Biochemist: The target is a TIGR02647 family protein: MSLTPELVAELEILALFNLDSSQEGLKIHQTAAPKAIAAAQRLFDKELITQNDGGYLTSLGRDAAQHVQTLLTILTVQETA

The starting binder is an antibody Fv, numbered sequentially along each chain: VH: QVQLQESGPGLVKPSETLSLTCTVSGFSVSVGFWHWVRQAPGKGLEWLGVIYDGGQTDYNTPFTSRLTISVDTSKNQFSLKLSSVTAADTAVYYCARAHSGTFSHWGQGTLVTVSS VL: EIVLTQSPDFQSVTPKEKVTITCRASQSVYSSLHWYQQKPDQSPKLLIKHASTLQSGIPSRFSGSGSGTDFTLTINSLEAEDAATYYCQQNYGSIYTFGQGTKLEIK

Predicted starting complex, target first:
């Protein structure tokens, strides 16, 4: 299977970015869960975010985040929350 | 086989703008994180700033009002402009590419002297 | 700003001996700490990335260790060609910084 726990953690971080503002960033605090810290590092290594603890989306990172957030919108269209 | 080469004037007068260009070969400048680092004679390395794909920048705090880093994708180059220079800006200027926060590719460096 | 303080600033060393250089960060940089060698009139050369990973093409006598705030570069069995200035560098957050450098000379 190609959707590993590591990839899921990365997608979850991409889903947190506010795509309606290029001025709003994200910070993964040093006290966050170890898997979130590691996922942010992997996104930075993939050059999808500007800092290893978050920052802003790069151009490629914004494309990825748009696809993730669009997919999640589609998949969560249901009558309950 | 990524190669970086700095170019620009070696002498700049005080109060003027220092302007350098880094020509990138073997890789597209439109991808990656592109940095400038300088080293005053006999001193240590000083990080100046970075430009990301998409054109966002981060600058070291002392330079936020004077530094501009930009990209020209048609020439596969990125550039540095440092305004209002003084003798304190005399240094060897390096362009570099970083991946995962490390600088594995550097230009050869170019000395810029600020003098009347 | 994360300040990196290297120790010592300067060391005169004998070939074949073990050399240890330290780098202390003013706050945790986790493993985002890297080491460079710079010889006169040359660009810096990456030696160790992410605290302990040896860069391809670097001799195995170089090693790095540490995490958080305290880091060490070790040269086992120093060679004459290792005379250079060594820098640590961190990339935690948006502002990168270098240590002030450690100059090694051969006795």
């Amino acid at each position: 299977m190609s959707l590993t726990p590591e990839l899921v953690a990365e997608l979850e971080i991409l889903a947190l970015f506010n795509l309606d503002s290029s001025q709003e960033g994200l910070k993964i605090h040093q006290t966050a869960a170890p898997k979130a810290i590691a996922a942010a590092q992997r996104l930075f290594d993939k050059e999808l975010i500007t800092q290893n603890d978050g920052g802003y989306l790069t151009s490629l990172g914004r494309d990825a985040a748009q696809h993730v957030q669009t997919l999640l919108t589609i998949l969560t269209v249901q009558e309950t929350a | 086989q990524v190669q970086l080469q700095e170019s620009g004037p070696g002498l700049v007068k005080p109060s003027e703008t220092l302007s350098l260009t880094c020509t990138v070969s073997g890789f597209s400048v439109s991808v990656g994180f592109w940095h400038w680092v300088r080293q005053a004679p006999g001193k240590g390395l000083e990080w100046l700033g970075v430009i990301y794909d998409g054109g966002q920048t981060d600058y070291n705090t002392p330079f936020t009002s004077r530094l501009t880093i930009s990209v020209d994708t048609s020439k596969n180059q990125f550039s540095l402009k440092l305004s209002s220079v003084t003798a304190a800006d005399t240094a060897v200027y390096y362009c570099a590419r970083a991946h995962s926060g490390t600088f594995s590719h550097w230009g050869q460096g170019t000395l810029v002297t600020v003098s009347s | 700003e994360i300040v990196l303080t290297q120790s010592p600033d300067f060391q005169s060393v004998t070939p074949k001996e073990k050399v240890t250089i330290t780098c202390r960060a003013s706050q945790s940089v986790y493993s985002s700490l890297h080491w460079y060698q710079q010889k006169p009139d040359q660009s810096p050369k990456l030696l160790i990335k992410h605290a302990s990973t040896l860069q391809s093409g670097i001799p195995s006598r170089f090693s790095g260790s540490g995490s958080g705030t305290d880091f060490t570069l070790t040269i086992n069995s120093l060679e004459a060609e290792d005379a250079a200035t060594y820098y640590c560098q961190q990339n935690y957050g948006s502002i990168y910084t270098f240590g002030q450098g450690t100059k090694l000379e051969i006795k």

Where does it sit?

Structural biologist: On a surface combining the target's helical residues, including Gln41, Phe44, Asp45 and Ser59, with loop residues such as Glu47, Thr50 to Asp53 and Tyr56 to Thr58. Every structure and binding outcome here is computed, with nothing measured.

Biochemist: Heavy-chain Ser100, in CDR-H3, hydrogen-bonds to target Asp45. Is S100G bad news for binding?

Structural biologist: Yes, very bad news in the prediction, and no reliable pose emerges. Glycine removes the hydroxyl and may also loosen the loop, so the hydrogen bond need not be the whole explanation.

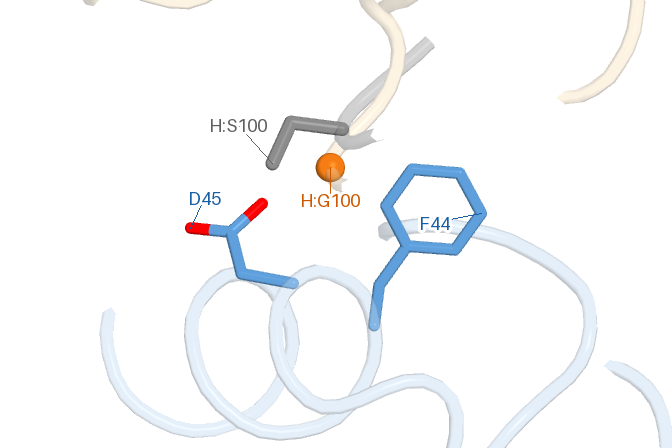
Heavy-chain S100G beside target Phe44 and Asp45, with the old side chain gray, the new residue orange and the target blue. In every panel, a dashed line is a polar contact in that particular model; only those that persist from model to model count as bonds in the text.

Biochemist: Neighboring heavy-chain His99 hydrogen-bonds to the backbone of target Asp45 and rests against Glu47. How does H99N change affinity?

Structural biologist: It probably lowers it sharply, as modelled. The binder's placement becomes uncertain. Asparagine may be too short to replace the ring at both contacts.

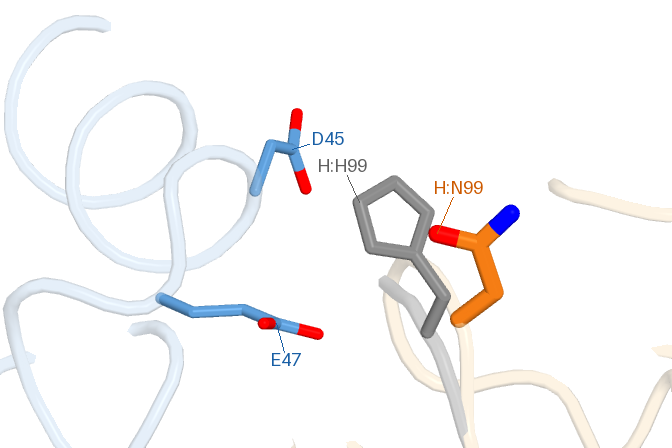
Heavy-chain H99N, laid onto the earlier design's pose, near target Asp45 and Glu47.

Biochemist: Heavy-chain Asp53, in CDR-H2, hydrogen-bonds to the target backbone at Ser59 and Leu60. Any binding penalty from D53E?

Structural biologist: Yes, a large predicted penalty, with no dependable pose. The charge is unchanged, so the extra methylene likely pushes the carboxylate out of register with that backbone.

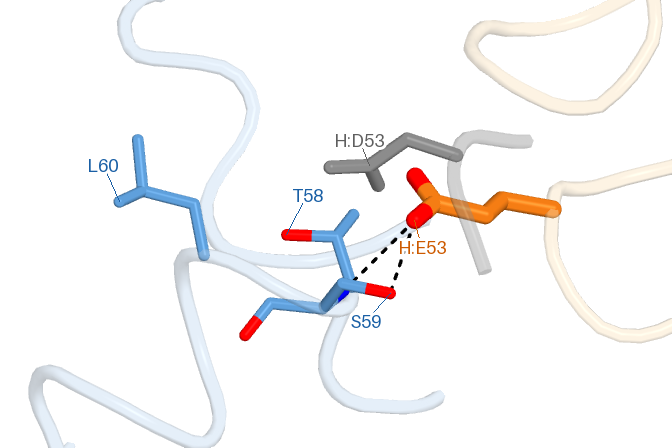
Heavy-chain D53E beside target Thr58, Ser59 and Leu60.

Biochemist: Heavy-chain Gln56 lies against target Tyr56. May I ask whether Q56E is bad news?

Structural biologist: It is: predicted binding is far worse, and the complex cannot be modelled confidently. The shapes are similar, which suggests that negative charge is unwelcome here.

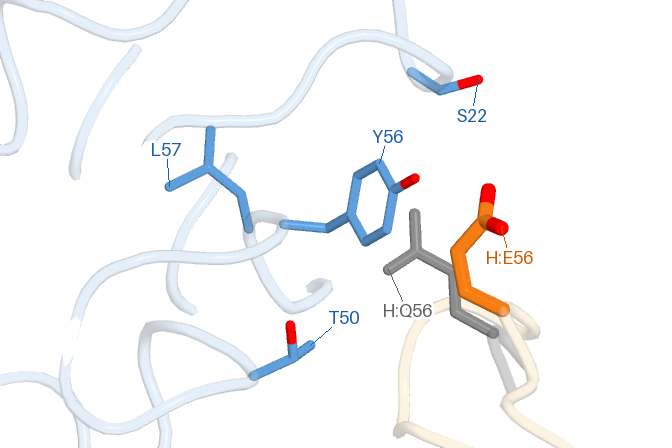
Heavy-chain Q56E among target Ser22, Thr50, Tyr56 and Leu57.

Biochemist: Heavy-chain Asp58 hydrogen-bonds to target Gln51. What does D58N do to affinity?

Structural biologist: It is predicted to leave it about unchanged. Asparagine only grazes Gln51, but new hydrogen bonds elsewhere, including one from heavy-chain Gln56 to the backbone of target Ser22, may compensate. The starting binder remains the parent sequence.

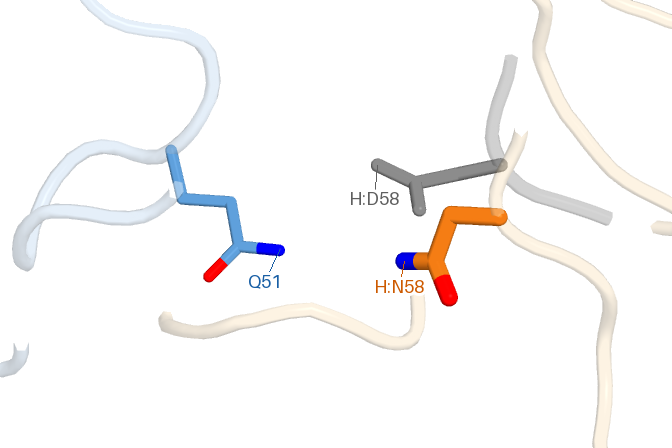
Heavy-chain D58N beside target Gln51.

Biochemist: Heavy-chain Gly54, in CDR-H2, scarcely reaches target Ser59. Any penalty from G54I?

Structural biologist: None; it's a predicted bonus, and this candidate becomes the parent sequence. Isoleucine lies against target Leu57 and Thr58. Hydrogen bonds also appear from heavy-chain Asp53 to the target Ser59 side chain, heavy-chain His99 to target Glu47, and the light-chain Asn91 backbone to target Asn52. The branched hydrocarbon probably fills a gap and steadies the loop.

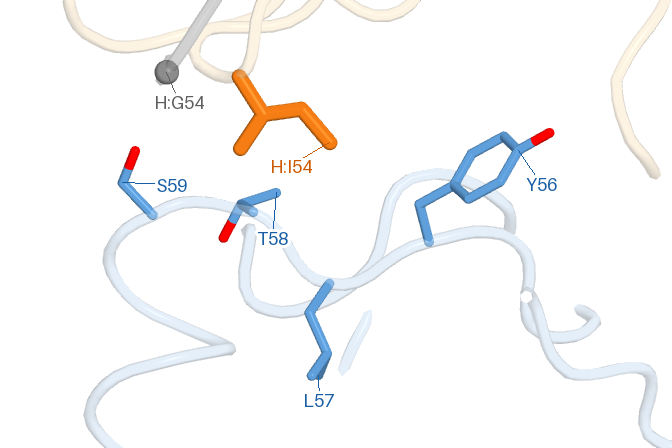
Heavy-chain G54I beside target Tyr56, Leu57, Thr58 and Ser59.

Biochemist: Heavy-chain Asp53 now contacts target Thr58 and hydrogen-bonds to both backbone and side chain of Ser59. Is D53E bad news in this setting?

Structural biologist: Yes, predicted binding again falls steeply, leaving no trustworthy pose. The added packing next door apparently does nothing to accommodate a longer acid.

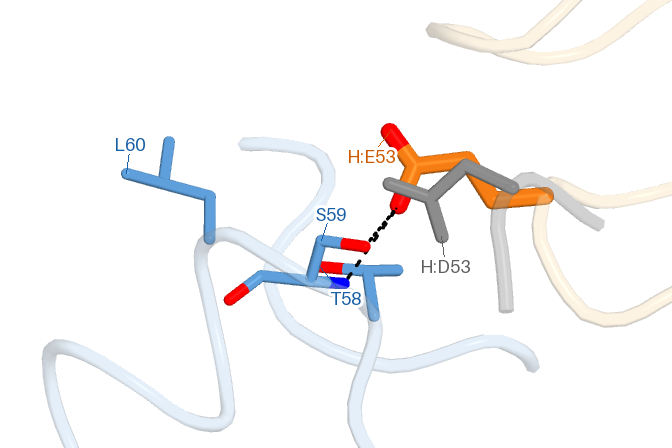
Heavy-chain D53E near target Thr58, Ser59 and Leu60.

Biochemist: Heavy-chain Ile54 rests on target Leu57 and Thr58. How does I54N change affinity?

Structural biologist: It is expected to lower it greatly, and the binding arrangement becomes uncertain. Asparagine is roughly as large but polar, so this spot seems to reward nonpolar surface. Burying an amide without partners could cost more than glycine's empty space.

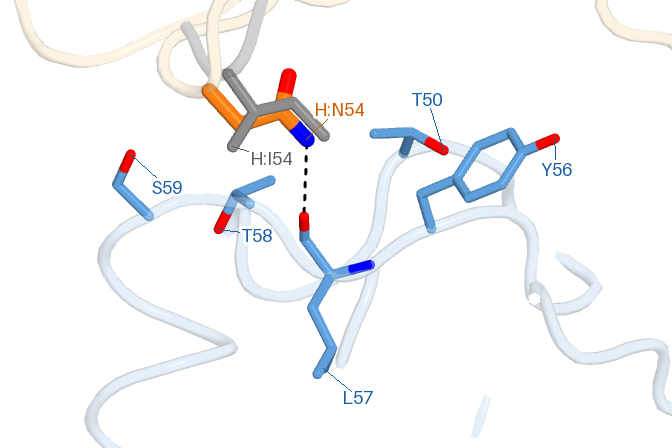
Heavy-chain I54N among target Thr50, Tyr56, Leu57, Thr58 and Ser59.

Biochemist: Light-chain Gly93, in CDR-L3, hydrogen-bonds through its backbone to target Asn52. Does G93N carry a penalty?

Structural biologist: Yes, a predicted penalty. Asparagine loses that bond and merely brushes target Asp53, while some heavy-chain contacts also disappear. Glycine may permit a backbone shape or close approach that a side chain disturbs.

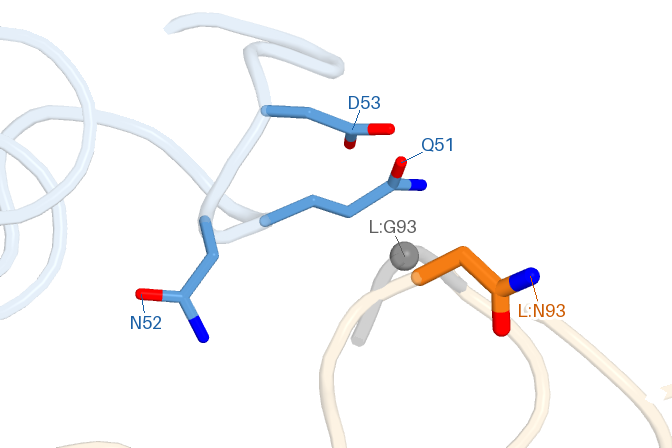
Light-chain G93N beside target Gln51, Asn52 and Asp53.

Biochemist: Light-chain Ser94 sits against target Gln51. Would S94T be bad news?

Structural biologist: No, neither good nor bad in the prediction, so the parent sequence stays. Threonine hardly meets Gln51, but heavy-chain Tyr52 gains a hydrogen bond to that target residue, and light-chain Tyr30 reaches target Ile37. The gains and losses may cancel.

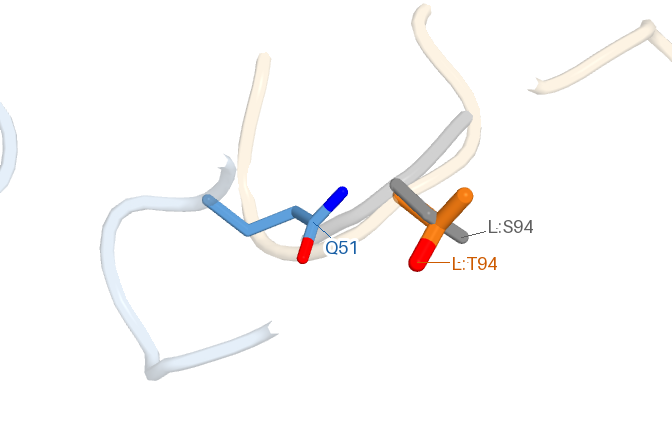
Light-chain S94T beside target Gln51.

Biochemist: Light-chain Ile95 has no consistent contact with the target. How does I95L affect affinity?

Structural biologist: It probably leaves it unchanged, going by the model. Leucine makes no lasting contact either, as seems reasonable for a conservative swap outside the contact surface. The mutation is not kept.

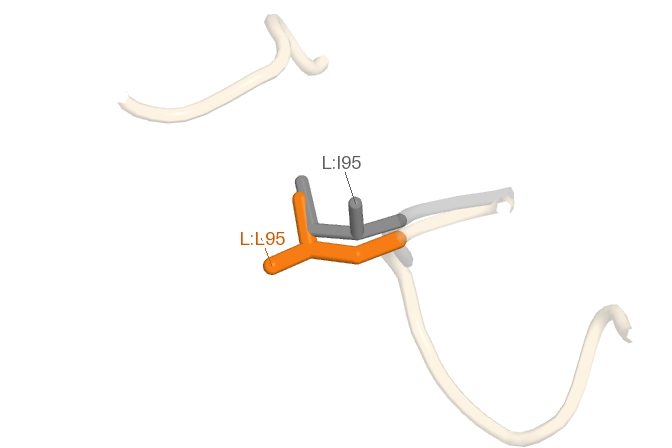
Light-chain I95L, with no target residue close enough to be drawn.

Biochemist: Heavy-chain Tyr52, in CDR-H2, leans on target Thr50. Any binding penalty from Y52F?

Structural biologist: Yes, computed binding is weaker. Phenylalanine still meets Thr50, but heavy-chain Asp53 loses packing against target Ser59, and heavy-chain His99 loses its bond to the target Asp45 backbone. The hydroxyl seems useful, though these contacts don't clearly explain why.

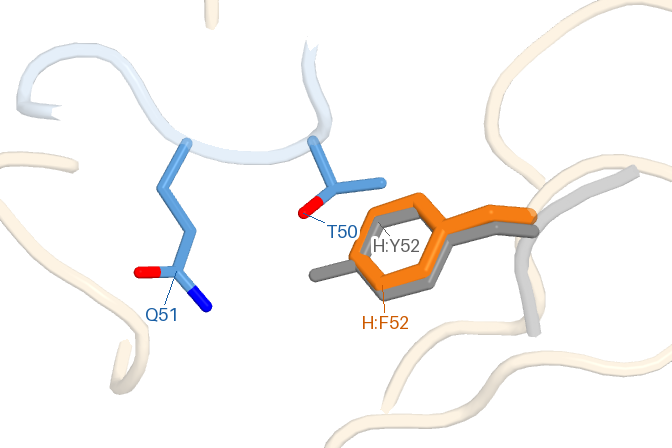
Heavy-chain Y52F beside target Thr50 and Gln51.

Biochemist: Heavy-chain Ala98, in CDR-H3, only skims target Glu47. Is A98L bad news for binding?

Structural biologist: No, it's very good news in the prediction, and this candidate becomes the parent sequence. Leucine settles against target Phe44, plausibly burying aromatic surface that alanine cannot reach. Heavy-chain Tyr52 gains a hydrogen bond to the target Thr50 backbone, light-chain His50 gains one to target Asp45, and light-chain Tyr30 meets target Ile37. Some contacts go, including heavy-chain His99's bond to the Asp45 backbone and its packing against Glu47.

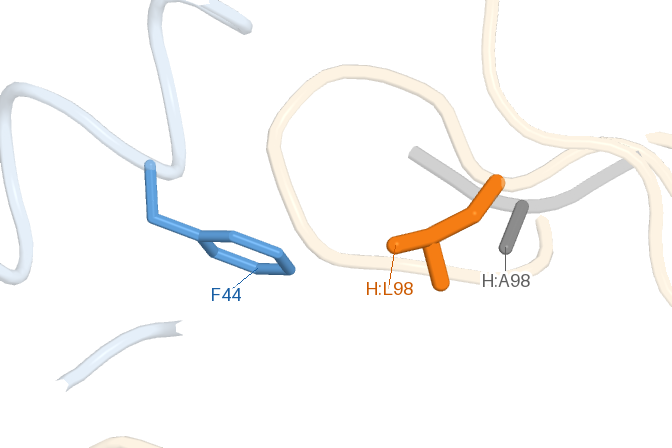
Heavy-chain A98L beside target Phe44.

Biochemist: Light-chain Ser94 still contacts target Gln51. How does S94Y change affinity?

Structural biologist: Predicted affinity stays about level, so serine remains. Tyrosine also rests on Gln51, while light-chain Tyr30 and Tyr92 lose contact with target Gln30 and Asp53, respectively. The position seems to tolerate different sizes without rewarding bulk.

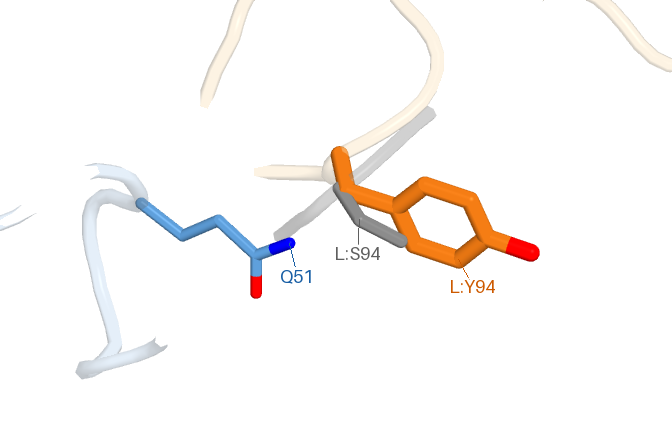
Light-chain S94Y beside target Gln51.

Biochemist: In this parent sequence, heavy-chain Ser100 only brushes target Asp45 and Glu47. Any penalty from S100K?

Structural biologist: None predicted, and no bonus either, so it is not carried forward. Lysine stays at the fringe of both acids and forms no salt bridge. Glycine's earlier cost may therefore reflect loop flexibility, or a hydrogen bond that matters more in the starting binder.

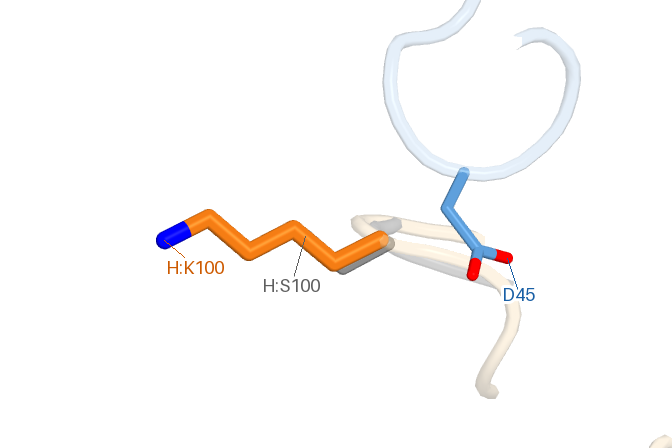
Heavy-chain S100K beside target Asp45.

Biochemist: Light-chain Ser32, in CDR-L1, now makes only glancing contact with target Gln41 and Asn52. Is S32Y bad news?

Structural biologist: Yes, modelled binding is worse. Tyrosine presses against target Gln41, Phe44, Asp45 and Asn52, hydrogen-bonding to Asp45 and the Gln41 backbone. However, light-chain His50 loses its packing against Asp45, and light-chain Tyr92 against Gln41. The large ring probably displaces neighbors that already serve this patch well.

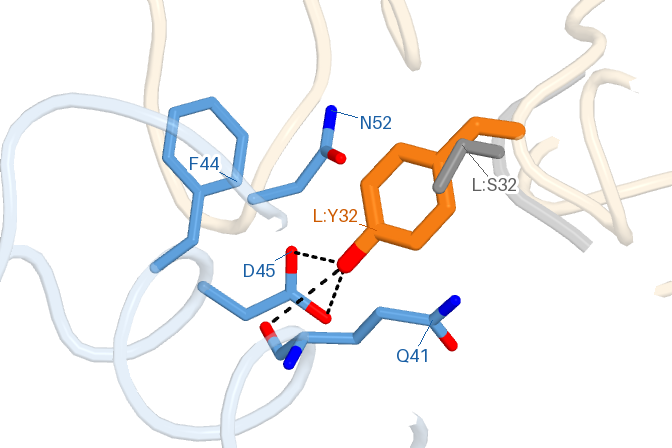
Light-chain S32Y among target Gln41, Phe44, Asp45 and Asn52.

Biochemist: Which candidate is best overall?

Structural biologist: The one with heavy-chain G54I+A98L, which has a confidently modelled interface and is predicted to bind far better than the start. Its sequence is: VH: QVQLQESGPGLVKPSETLSLTCTVSGFSVSVGFWHWVRQAPGKGLEWLGVIYDIGQTDYNTPFTSRLTISVDTSKNQFSLKLSSVTAADTAVYYCARLHSGTFSHWGQGTLVTVSS VL: EIVLTQSPDFQSVTPKEKVTITCRASQSVYSSLHWYQQKPDQSPKLLIKHASTLQSGIPSRFSGSGSGTDFTLTINSLEAEDAATYYCQQNYGSIYTFGQGTKLEIK

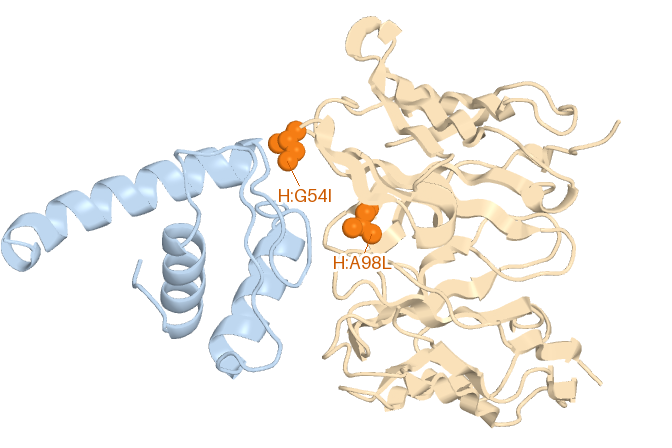
The whole final complex, with the target pale blue, the binder pale orange and heavy-chain Ile54 and Leu98 as orange spheres.

Biochemist: So what does this target want from a binder?

Structural biologist: The predictions favor branched nonpolar side chains at heavy-chain positions 54 and 98, against target Thr58 and Phe44, respectively. They also favor a short acid at heavy-chain 53 for target Ser59, tyrosine at heavy-chain 52 for target Thr50, histidine at heavy-chain 99 for target Glu47, and glycine at light-chain 93.

Heavy-chain Phe33 spans target Phe44, Glu47 and Thr58, while light-chain Tyr30, His50, Asn91 and Tyr92 extend the modelled interface, although no mutation tests them. Heavy-chain 58 and light-chain 94 and 95 tolerate the replacements tried, and heavy-chain 100 accepts lysine.

On the heavy chain, the predictions argue against lengthening Asp53, removing the Tyr52 hydroxyl, or placing asparagine at 54 or 99, glutamate at 56 or glycine at 100. On the light chain, they favor keeping 32 and 93 small, since a larger residue there can cost contacts elsewhere.